Changing an antibody Fv against an AbrB/MazE/SpoVT family protein

The antibody covers a patch of strands, loops and helix on an AbrB/MazE/SpoVT family DNA-binding domain-containing protein from Euryarchaeota. This surface mixes acidic and basic side chains with small polar residues, a leucine and a tryptophan. Every verdict on binding here comes from a calculation on a predicted structure, and nothing is measured.

Target sequence: MEKQLKVRKNSTVEDGAVRLSTKLLEELGISAGDMIEVVNSHISKKMRVEELDWMSKKEIELNENEIKNLETKEKAYLTIRL

Starting VH and VL sequences: VH: QVQLKESGPGLVAPSQSLSITCTVSGFELSSYSINWVRQPPGKGLEWLGMIYSSGNTYYNSALKSRLSISKDNSKSQVFLKMNSLHTDDTARYYCARYDDDGNLYWGQGTTLTVSS VL: DIQMTQSPASLSASVGETVTITCRASGNIEDYLAWYQQKQGKSPQLLVYYASKLADGVPSRFSGSGSGTQYSLKINSLQPEDFGSYYCQHLDYRPRTFGGGTKLEIK

Residues are numbered sequentially along each chain, and those marked VH or VL belong to the antibody. Each design is made from, and compared with, the parent sequence, meaning the best one so far.

Design 1 makes the change VH Y58R, at a CDR-H2 tyrosine that only grazes target Glu51. The change is predicted to be neutral and is not kept. Although arginine could pair with glutamate, it finds no lasting partner, suggesting that this position is peripheral.

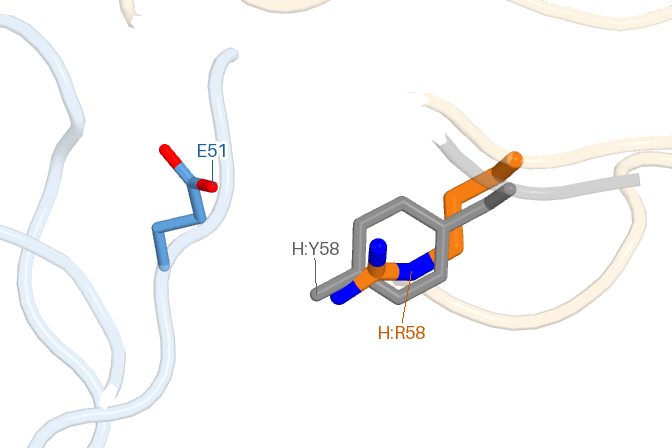
VH Y58R beside target Glu51, with the old side chain gray, the new one orange and the target blue. In every panel, a dashed line is a polar contact in that particular model; the text counts only contacts that most of the models share.

Design 2 tries VL Y50I in CDR-L2, where the tyrosine lies against target Trp54 and hydrogen bonds to its backbone. The calculation is indifferent, so tyrosine stays. Isoleucine loses the bond and merely brushes target Arg8 and Trp54, while VH Asp100 settles against target Lys23. The tyrosine's contacts appear dispensable or easily offset.

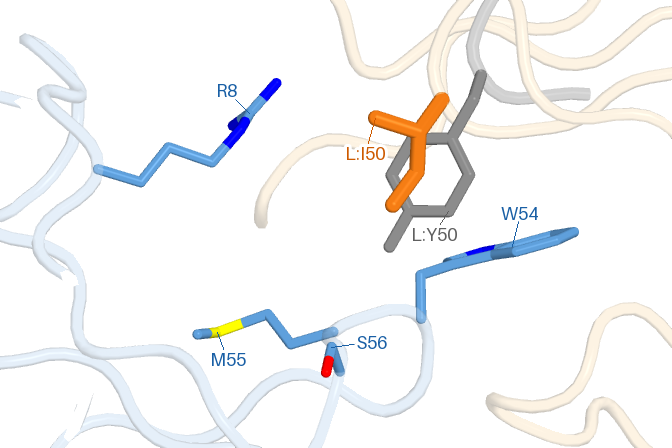
VL Y50I with target Arg8, Trp54, Met55 and Ser56.

Design 3 combines VH Y52L and VH Y58Q. VH Tyr52 rests against target Thr22, Glu51, Leu52 and Asp53, while VH Tyr58 skims Glu51. Predicted binding is about the same, and the parent sequence stands. The leucine reaches only target Glu51 and Asp53, and the glutamine has no stable contact. Meanwhile, VH Asp99 gains a salt bridge to target Lys23 and VH Asp100 meets target Met55, which may compensate.

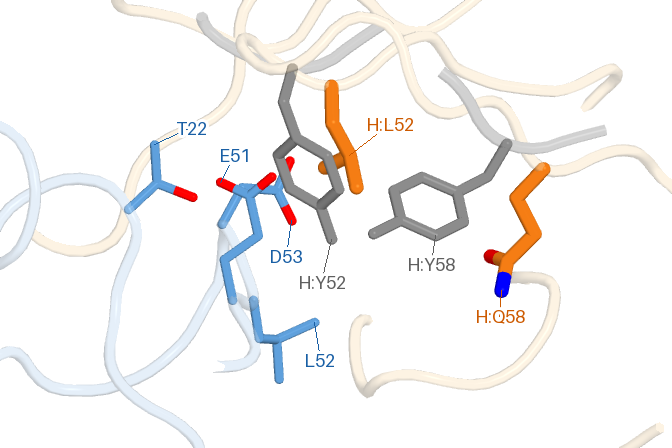
VH Y52L and VH Y58Q with target Thr22, Glu51, Leu52 and Asp53.

Design 4 introduces VL Y93N in CDR-L3, replacing a ring that leans on target Thr12 and Arg19. This is a better predicted binder and becomes the parent sequence. The asparagine hydrogen bonds to the backbone of target Glu51. A compact amide probably suits this polar spot better than a bulky ring.

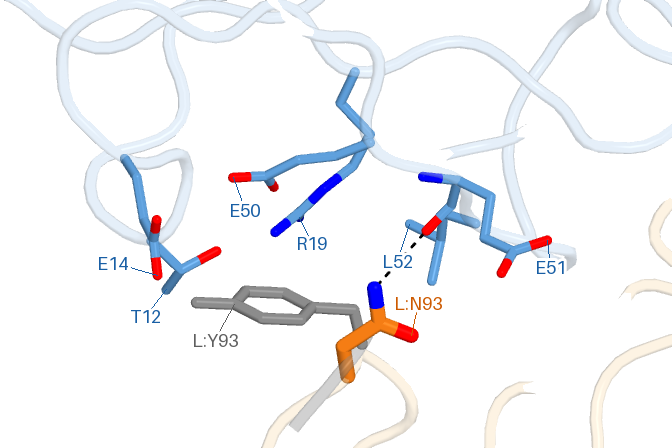
VL Y93N with target Thr12, Arg19, Glu51 and their neighbors.

Design 5 pairs VH S33N with VH D99Y. The serine hydrogen bonds to target Asp53, and the aspartate lightly touches target Lys23 and Trp54. The pair is disfavored by the calculation and dropped. The asparagine keeps the bond, the tyrosine lies against target Lys23, and VL Asp92 gains a salt bridge to target Arg19. However, VH Tyr52 loses target Thr22. That loss, or removing a negative charge near the lysine, could be responsible.

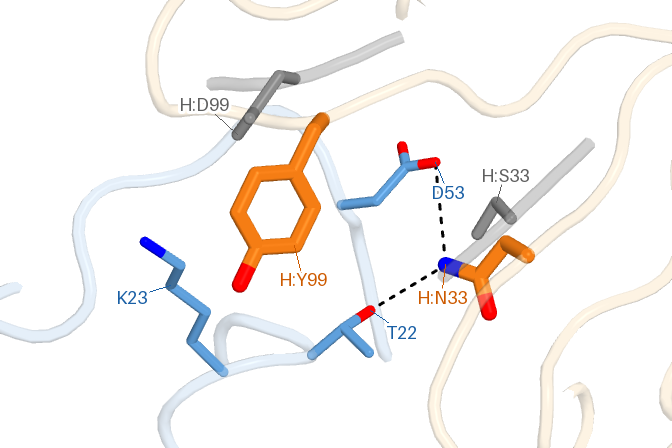
VH S33N and VH D99Y with target Thr22, Lys23 and Asp53.

Design 6 makes VH G102F and VL L91I. The CDR-H3 glycine has no persistent target contact, while the leucine touches target Trp54. Together they are predicted to stabilize the complex, and both are carried forward. The phenylalanine covers target Trp54 and Met55, and the isoleucine stays against Trp54. Framework VL Leu46 also reaches that tryptophan, and VH Ser33 nestles against target Asp53. Fuller burial of the hydrophobic patch is a plausible reason, though neither change is tested alone.

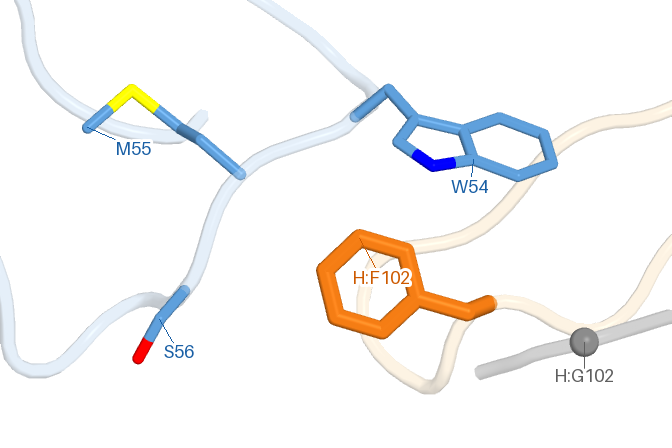
VH G102F with target Trp54, Met55 and Ser56.

Design 7 applies VH Y52L alone, removing the ring that spans target Thr22, Glu51, Leu52 and Asp53. It is predicted to be strongly deleterious and is discarded. Leucine retains only target Glu51, and new contacts from VL Ala34 to target Trp54 and VL Asp92 to target Asn10 do not make up the difference. The ring's breadth seems important here. Design 3 tolerates its loss, perhaps because that sequence allows different compensating contacts.

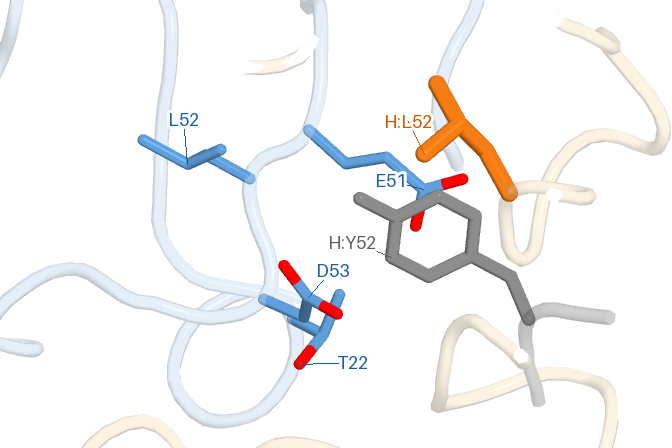
VH Y52L with target Thr22, Glu51, Leu52 and Asp53.

Design 8 joins VH Y52L, at that same ring, to VL E30D. The CDR-L1 glutamate touches target Asn10 and hydrogen bonds to Ser11 and, through its own backbone, to Arg8. The result is a poorer predicted binder, so neither change stays. The leucine misses target Leu52. The aspartate bonds to target Ser11 and forms a salt bridge with Lys9, but gives up Arg8 and Asn10. VL Tyr32 trades target Leu52 for Asn10, and VL Tyr49 loses target Trp54. Lost hydrophobic contact may outweigh the new charge pair.

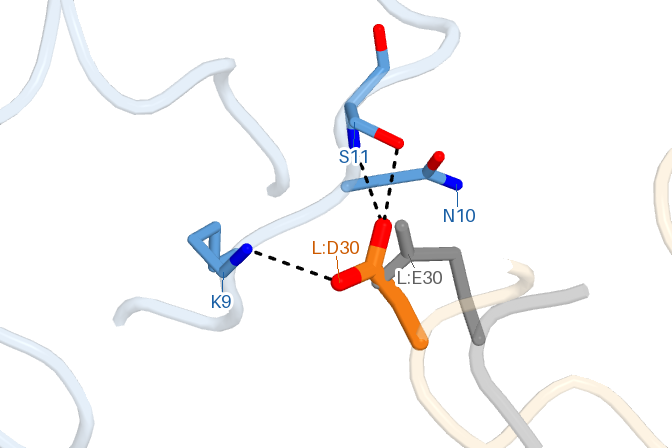
VL E30D with target Lys9, Asn10 and Ser11.

Design 9 carries VH S31E and VH L104Y. The serine hydrogen bonds to target Glu26, and the leucine just reaches target Trp54. These changes are expected to hurt binding and are left behind. The tyrosine makes fuller contact with the tryptophan, but the new glutamate sits against target Glu26. Repulsion between like charges is the likelier cause, although the effects are not separated.

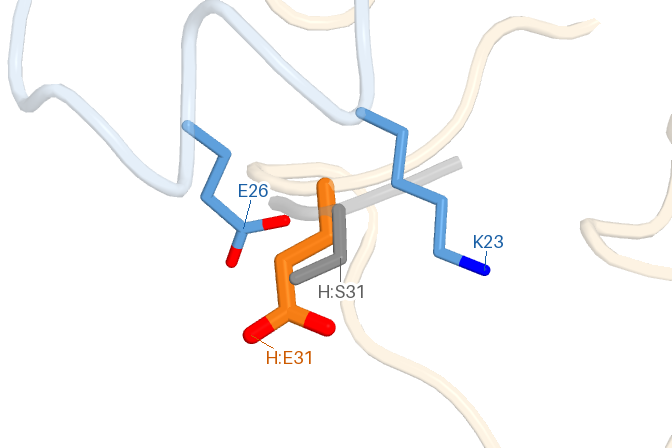
VH S31E with target Lys23 and Glu26.

Design 10 combines VH Y52L with VL I91V, altering the ring over target Thr22 and Glu51 to Asp53 and the isoleucine beside target Trp54. The calculation strongly disfavors it, and the parent sequence remains. Valine still touches the tryptophan, whereas leucine again holds only target Glu51. The resemblance to design 7 suggests that losing the ring could be enough to explain this.

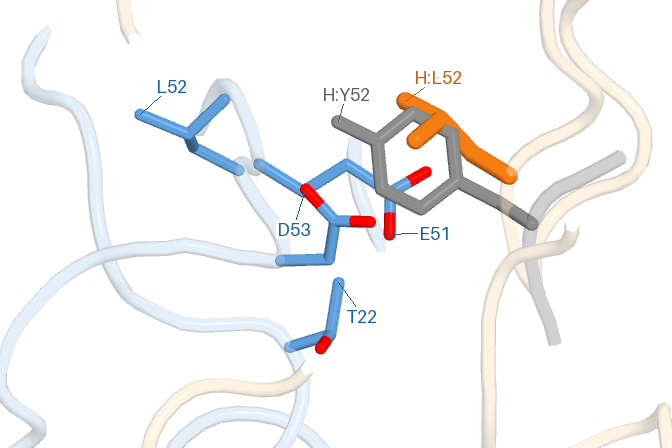
VH Y52L with target Thr22 and Glu51 through Asp53.

Design 11 makes VH S33N and VL E30R. The serine touches and hydrogen bonds to target Asp53, while the glutamate engages target Arg8, Asn10 and Ser11. The pair is predicted to destabilize the complex greatly and is rejected. This time the asparagine leaves target Asp53 for Thr22. The arginine bonds to the backbone of target Lys9, pairs with Glu74 and keeps the backbone bond to Arg8, but brings its positive charge close to Arg8. Repulsion and the lost bond to Asp53 may both contribute.

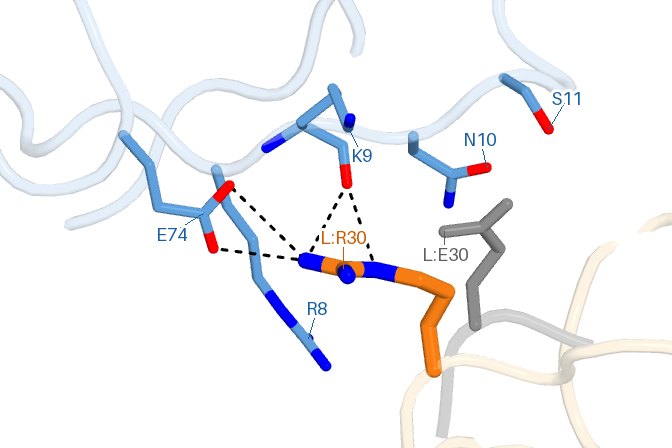
VL E30R with target Arg8, Lys9, Asn10, Ser11 and Glu74.

Design 12 tries VH S31A and VL R94L, where the serine bonds to target Glu26 and the arginine rests on target Thr12. It is a much poorer predicted binder and is set aside. Alanine touches the glutamate but has no hydroxyl to offer it, and leucine loses steady contact with the target. VL Asp92 gains a hydrogen bond to target Asn10, apparently too little to offset one or both losses.

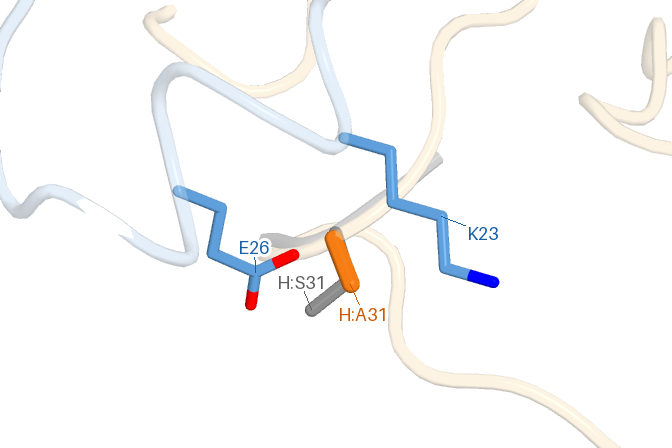
VH S31A with target Lys23 and Glu26.

Design 13 brings together VH D100S and VL Y32H. The aspartate lies against target Lys23. The tyrosine hydrogen bonds to target Arg8 and Glu61 and also touches Leu52. The combination is favored by the calculation, and both changes enter the parent sequence. The serine forms a backbone-to-backbone hydrogen bond with target Asp53, and the histidine bonds to target Asn10 and Glu61. VL Glu30 releases target Arg8 and engages Ser11 more closely. Smaller side chains may let these loops fit better, but the credit cannot be divided.

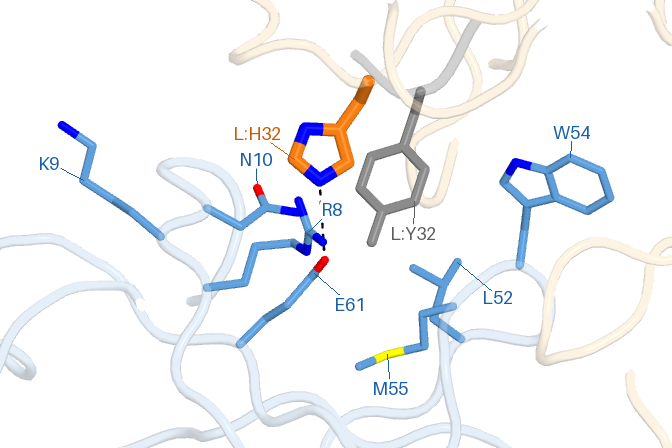
VL Y32H with target Arg8, Asn10, Leu52, Glu61 and their neighbors.

Design 14 makes VL P95S, at a CDR-L3 proline with no lasting target contact. The change is predicted to be beneficial and is kept. Serine makes no stable contact either, but VL Asn93 gains a hydrogen bond to target Arg19, VL Asp92 meets target Thr12, and VL Glu30 meets target Lys9. The effect is presumably indirect, with the loop adjusting once proline no longer constrains its backbone.

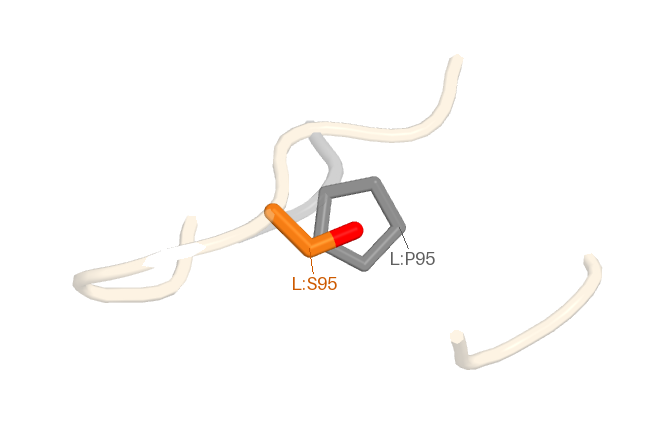
VL P95S, with no target residue near enough to draw.

Design 15 applies VL N93Y, restoring the starting residue where asparagine now bonds to target Arg19 and touches Leu52. This is expected to hurt binding badly, so asparagine stays. Tyrosine only rests against target Arg19, while VL Glu30 loses target Lys9 and VL Tyr49 loses target Trp54. As in design 4, the small amide seems the better fit.

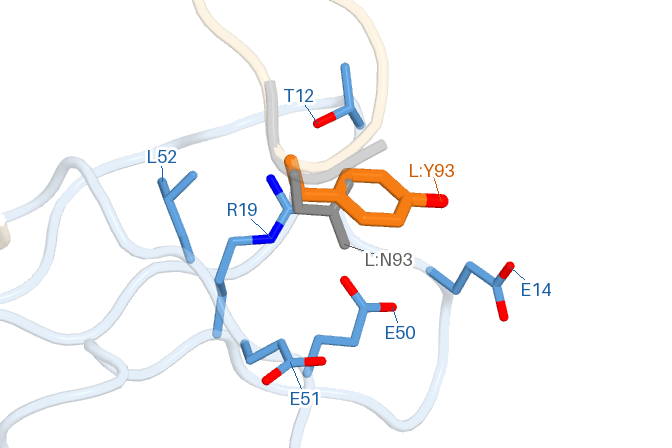
VL N93Y with target Thr12, Arg19, Leu52 and their neighbors.

The best sequence overall is design 14, a far better predicted binder than the start, with a confidently modelled interface. It carries VH D100S and G102F, and VL Y32H, L91I, Y93N and P95S.

Final VH and VL sequences: VH: QVQLKESGPGLVAPSQSLSITCTVSGFELSSYSINWVRQPPGKGLEWLGMIYSSGNTYYNSALKSRLSISKDNSKSQVFLKMNSLHTDDTARYYCARYDSDFNLYWGQGTTLTVSS VL: DIQMTQSPASLSASVGETVTITCRASGNIEDHLAWYQQKQGKSPQLLVYYASKLADGVPSRFSGSGSGTQYSLKINSLQPEDFGSYYCQHIDNRSRTFGGGTKLEIK

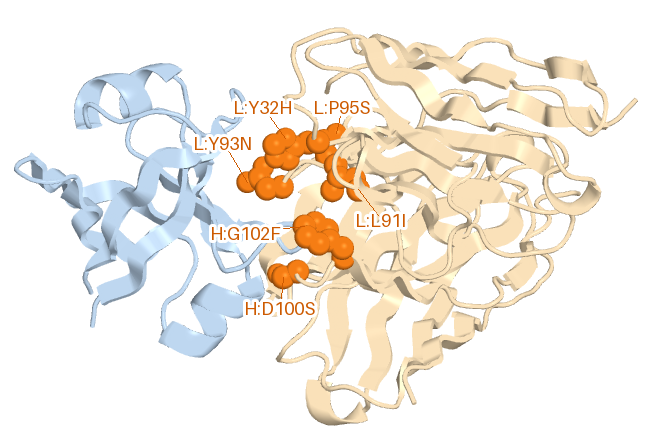
The final complex, with the target pale blue, the antibody pale orange and the changed side chains as orange spheres.

The predictions favor a hydrophobic enclosure for target Trp54, built from VH Tyr98, Phe102 and Leu104 and VL Leu46, Tyr49 and Ile91, with the phenylalanine also covering target Met55. They also favor a broad ring at VH 52, spanning target Thr22 and Glu51 to Asp53.

Around this core, the favored design matches polar groups. VH Ser31 bonds to target Glu26, VH Ser33 and Ser100 and VL Arg96 hold target Asp53, and VH Asp101 pairs with target Lys23. VL Glu30 and His32 engage the target loop around Asn10, while VL Asp92 and Asn93 meet target Arg19, apparently helped by serine at VL 95. The clearest things to avoid in this setting are leucine at VH 52 and tyrosine at VL 93. More tentatively, since the evidence comes from paired changes, the predictions discourage replacing the serines at VH 31 and 33 or placing like charges beside target Glu26 and Arg8.